# Mutating a nanobody against a GNAT acetyltransferase

The surface covered by this nanobody consisted of exposed strands, adjoining loops and a helical flank of a GNAT superfamily N-acetyltransferase from Nocardioides daedukensis. All structures and all effects of mutations described here were computed rather than measured.

Target sequence: MTVGTAGNPAGIPGFPDAVASLAGAGDMEEFARLQWRAFEPALHEPLEVLTQDVLGATTWLVRDSGRLVGSVRCEVHGEFAHLSLVMVEPDLQGRGVGRWLVGHAEEMAPPQVTAYQLFTAAGNVAFYAGLGYVAEGERETLSSVVRMGKDR

Starting nanobody: QVQLQESGGGLVQAGGSLRLSCAASRSDYKIIAMNWYRQPPGMQRELVATIVFYDGAAYADSVKGRFTISRDRARNTVYLQMNSLKPEDTGVYYCNADAIEKETGGFEEYWGQGTQVTVSS

Residues are numbered sequentially along each chain, not by an antibody scheme. All mutations were in the nanobody, and each mutant was built on and compared with the baseline, the best design up to that point.

1. I32V/V52L probably made no real difference to predicted affinity, and the baseline stood. In CDR1, the smaller V32 kept the target's F119 but let go of its H82. In CDR2, L52 added target T120 and A121 to its existing partners, F119 and V145, while nearby Y54 lost some packing. Gains and losses may have cancelled.

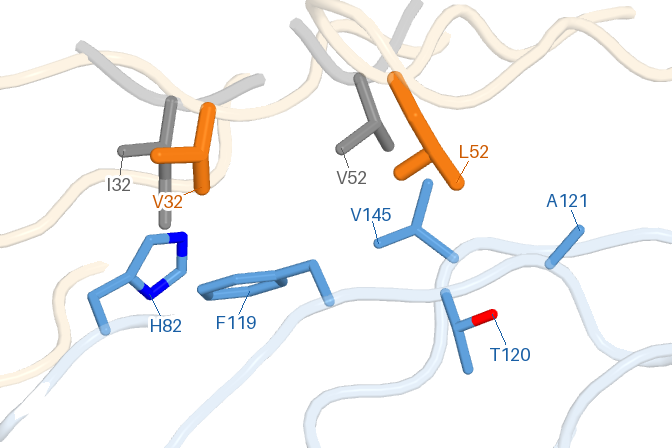
I32V/V52L, with old side chains in gray, new ones in orange and target H82, F119, T120, A121 and V145 in blue. The close-ups each come from a single predicted structure, whose polar contacts are dashed; some don't hold up in repeat predictions, and the text doesn't count them.

2. Relative to the baseline, A33F/D98E weakened the predicted interaction and was discarded. In CDR1, F33 packed against target F119, as alanine already had. In CDR3, E98 preserved the salt bridge to target R139 but no longer lay against F119. Two larger side chains may have crowded this spot.

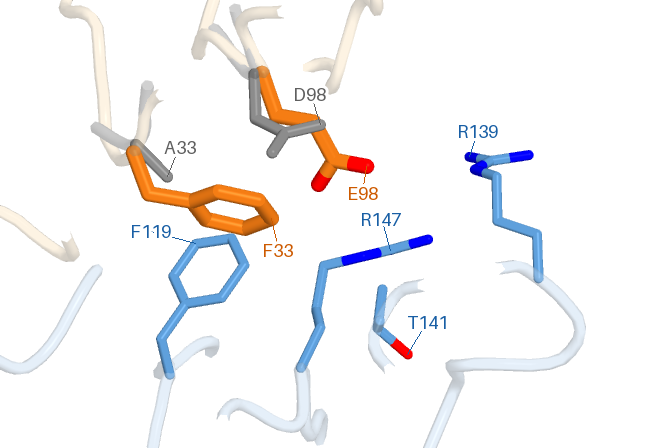
A33F/D98E near target F119, R139, T141 and R147.

3. With D98N/F107Y in CDR3, the nanobody was predicted to bind more tightly, and this mutant became the baseline. Neutral N98 gave up the salt bridge to target R139 and only grazed F119 and V145, while Y107 lay against F119 and R147 as phenylalanine had. Binder E109 also lost R139, but binder V52 and D55 gained packing and a hydrogen bond, respectively, with target T120. A closer CDR2 fit may have outweighed the lost charge pairs.

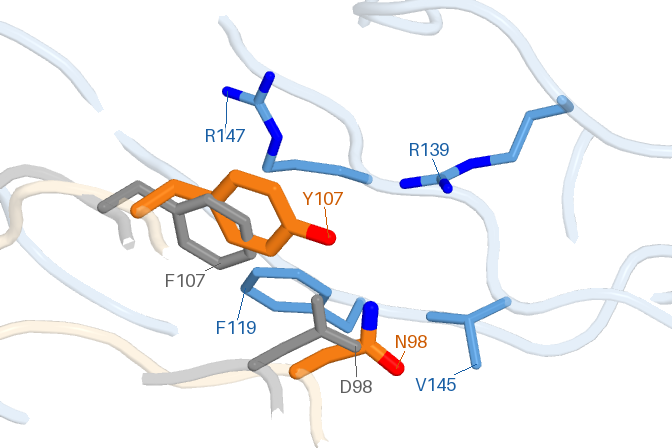
D98N/F107Y near target F119, R139, V145 and R147.

4. F53I/G105E probably cost predicted affinity and was not kept. CDR2 position 53 had no lasting contact with either side chain. In CDR3, E105 traded glycine's backbone hydrogen bond to target Q117 for contacts with H77 and G78, and binder K102 and E103 lost their backbone bonds to that same pair. The new side chain may have displaced the loop.

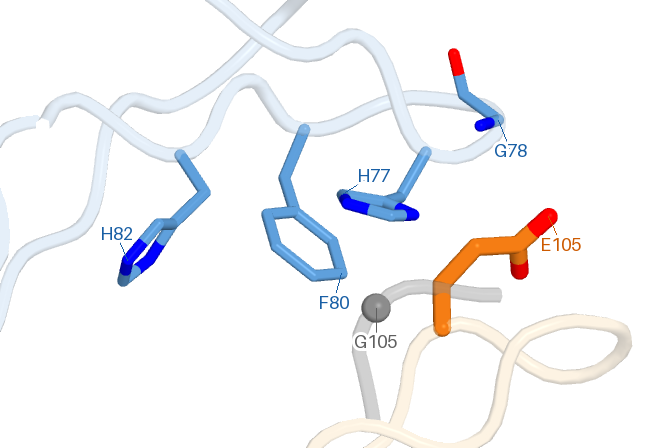
G105E beside target H77, G78, F80 and H82.

5. A58I/Y107F left the predicted interaction neither stronger nor weaker, so the baseline was unchanged. In CDR2, I58 reached target A121, A122 and S144, where alanine had made no consistent contact. F107 retained target F119 and R147. Either both mutations mattered little, or added packing offset removal of the hydroxyl.

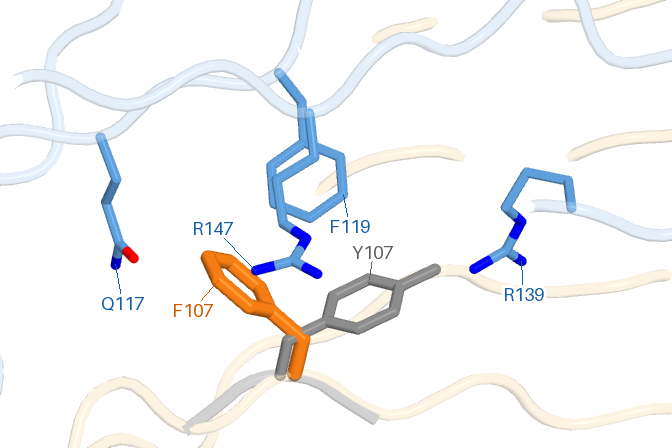
Y107F with target Q117, F119, R139 and R147.

6. Carrying K30Y/E103N, the nanobody was expected to bind far more loosely, and the pair was dropped. In CDR1, K30 had formed a salt bridge with target E75, despite the like charge of target R73 nearby. Tyrosine could not replace that pairing and rested on H77 instead. In CDR3, N103 lost the backbone bond to target G78, and binder D55 also lost contacts. Releasing two polar anchors together plausibly explained the size of the fall.

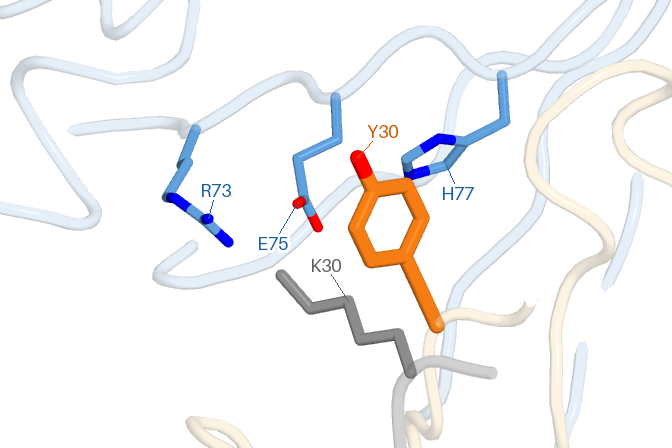
K30Y near target R73, E75 and H77.

7. A57V/A58I probably brought a gain in predicted affinity and became the baseline. V57 exchanged a backbone hydrogen bond to target E40 for packing on E40 and L43, and I58 reached target A121. Branched hydrophobic side chains appeared to suit this edge of CDR2, although neither mutation was tested alone.

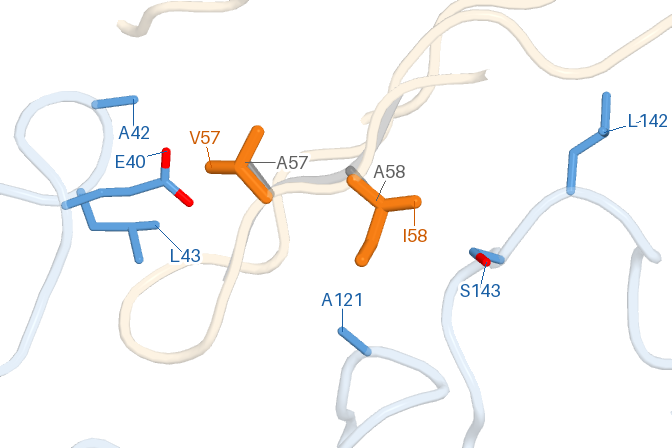
A57V/A58I among target E40, A42, L43, A121, L142 and S143.

8. Compared with the new baseline, D55E/I100T weakened the modelled interaction and was set aside. In CDR2, the longer E55 still bonded to target T120 but swapped the backbone of A121 for N124. In CDR3, I100 had spanned target H77, H82 and F119, whereas the smaller, more polar threonine covered only F119. Either change could have been responsible.

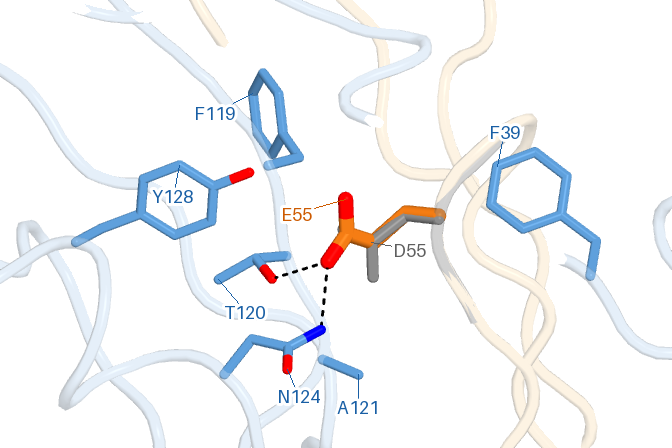
D55E among target F39, F119, T120, A121, N124 and Y128.

9. With D55E/Y107F, predicted binding was looser, and the baseline remained. E55 made the same exchange as before, F107 kept its partners, and binder V52 slipped off target T120. Since D55E appeared in both weakened mutants, its extra methylene was a likely culprit, though the tyrosine hydroxyl could also have mattered.

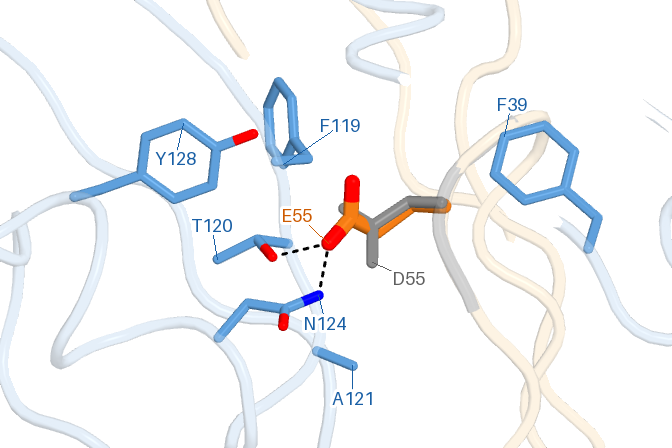
D55E with target F39, F119, T120, A121, N124 and Y128.

10. F53N/K102R probably lowered predicted affinity and was not carried forward. Position 53 again stayed clear of the target, R102 preserved the backbone bond to target H77, and the nanobody's framework R73 even gained a salt bridge to target E45. These contacts did not explain the loss. Both replacements of F53 came in weaker mutants, so it may have supported the shape of CDR2.

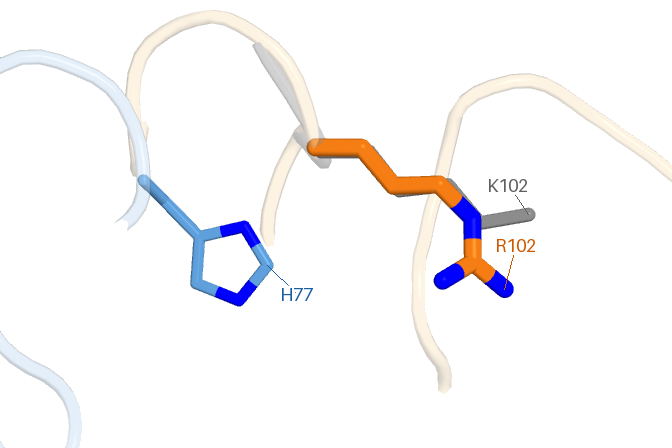
K102R beside target H77.

11. Against the baseline, D55A/G105W made the predicted interaction weaker and was discarded. Alanine could not reproduce aspartate's hydrogen bonds to target T120 and A121. W105 lost the backbone bond to target Q117 and spread over H77, F80 and H82, while binder I100 lost H77. The indole may partly have taken over surface that was already covered.

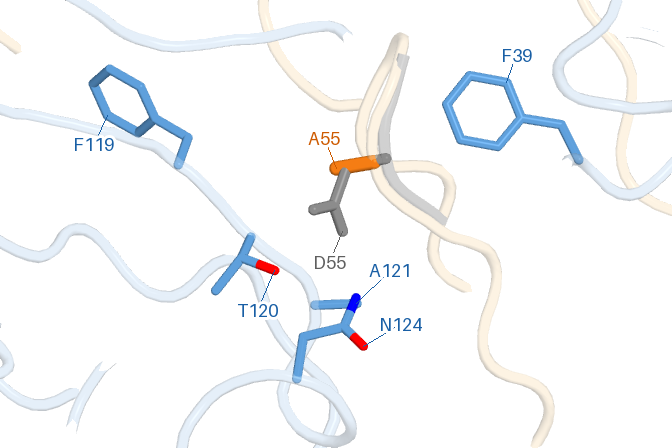
D55A near target F39, F119, T120, A121 and N124.

12. With N98F/Y107W, the nanobody was predicted to bind about as before, and the baseline stood. F98 added target F119 to the V145 contact of asparagine, and W107 occupied the same F119 and R147 surface as tyrosine. Larger rings seemed to fit here without offering a net benefit.

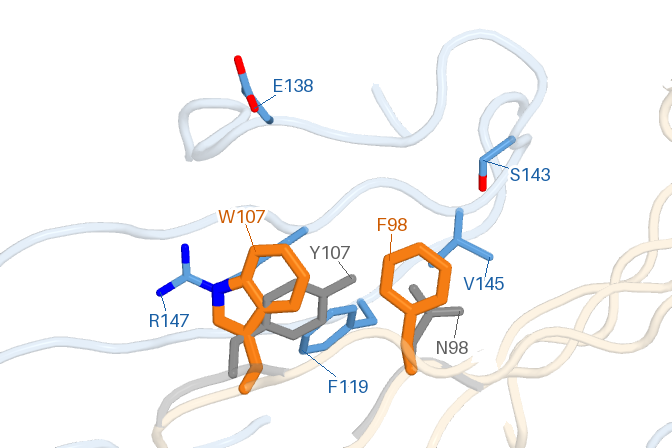
N98F/Y107W near target F119, E138, S143, V145 and R147.

13. I32V/G56S probably raised predicted affinity and became the baseline. This time V32 held both target H82 and F119. In CDR2, S56 only brushed target L43, T120, A121 and N124, while binder D55 lost its bond to A121 and V57 its packing on E40. The contacts offered no clear reason for the gain, though serine may have steadied a turn that glycine left flexible.

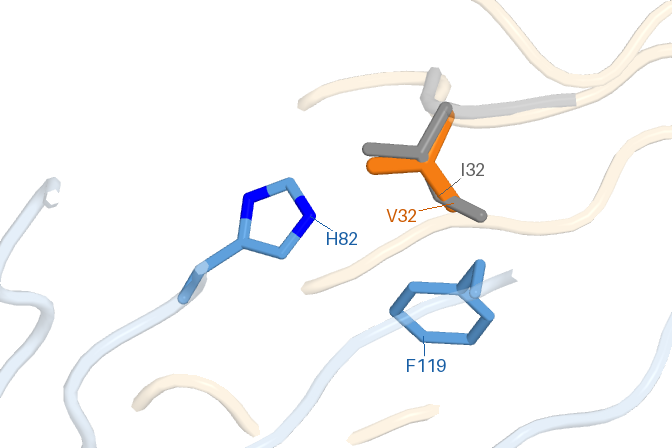
I32V against target H82 and F119.

14. Relative to that baseline, V57L/I100E weakened the predicted interaction greatly and was dropped. L57 extended from target L43 to E40 and A42. E100 hydrogen-bonded to target H82 but left H77, and binder E103 lost its backbone bond to G78. Placing a carboxylate against target F119 was probably costly. As with threonine, a more polar residue at position 100 accompanied a loss.

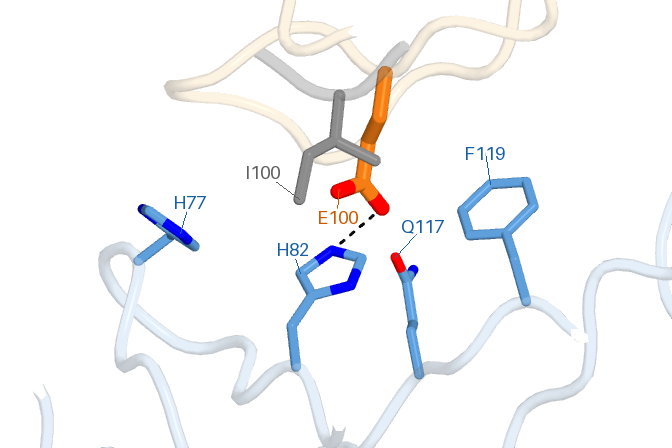
I100E among target H77, H82, Q117 and F119.

15. With D55G/E101T, the nanobody was expected to bind far more loosely, and the baseline was retained. G55 had no side chain to bond with target T120, and binder V52 and Y54 lost packing on T120 and F39, respectively. CDR3 position 101 only skimmed target H77 before and after, which pointed toward position 55 without proving it responsible.

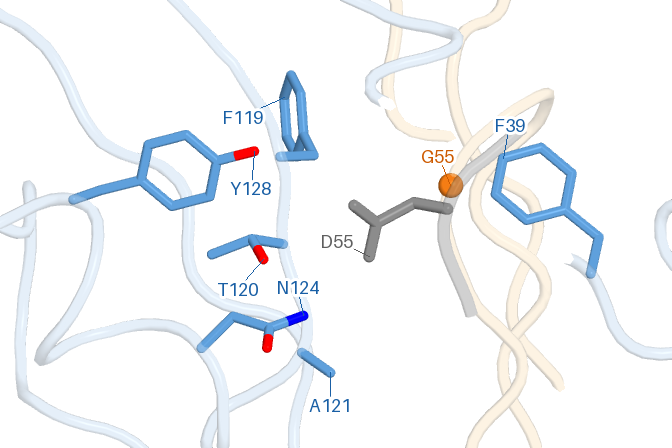
D55G near target F39, F119, T120, A121, N124 and Y128.

The best design was mutant 13, which combined D98N/F107Y, A57V/A58I and I32V/G56S. Its predicted binding was far better than that of the starting nanobody, and its interface was modelled with confidence.

Final nanobody: QVQLQESGGGLVQAGGSLRLSCAASRSDYKIVAMNWYRQPPGMQRELVATIVFYDSVIYADSVKGRFTISRDRARNTVYLQMNSLKPEDTGVYYCNANAIEKETGGYEEYWGQGTQVTVSS

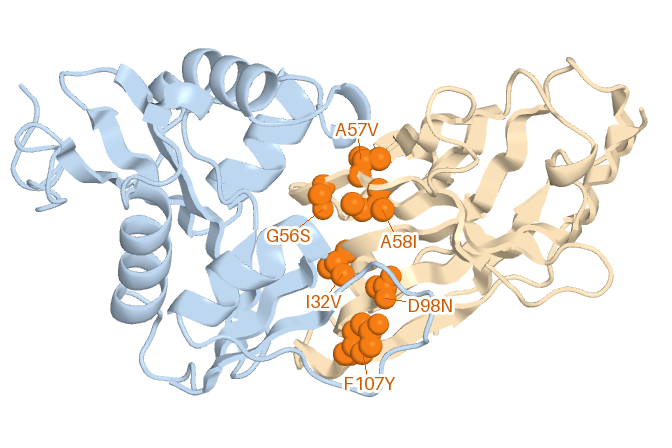
The final complex, with the target in pale blue, the nanobody in pale orange and side chains that differ from the start as orange spheres.

The predictions favored hydrophobic cover for target F119 and its neighbors, supplied by binder V32, V52, I100 and an aromatic ring at 107. On the helical flank, binder Y54 packed among target F39, L50 and L85 and bonded to D53, while framework R71 and R73 paired with target E45 and D53; these three binder residues were never varied. Branched side chains at 57 and 58 covered target L43 and A121, with serine at 56 beside them. The favored polar anchors were K30 for target E75, the short D55 for target T120, and CDR3 backbone bonds to target H77, G78 and Q117. A salt bridge to target R139 was dispensable. With the caution that mutations always came in pairs, the predictions argued against replacing K30, F53 or D55, making position 100 polar, adding a large side chain at 105, or enlarging 33 and 98 together.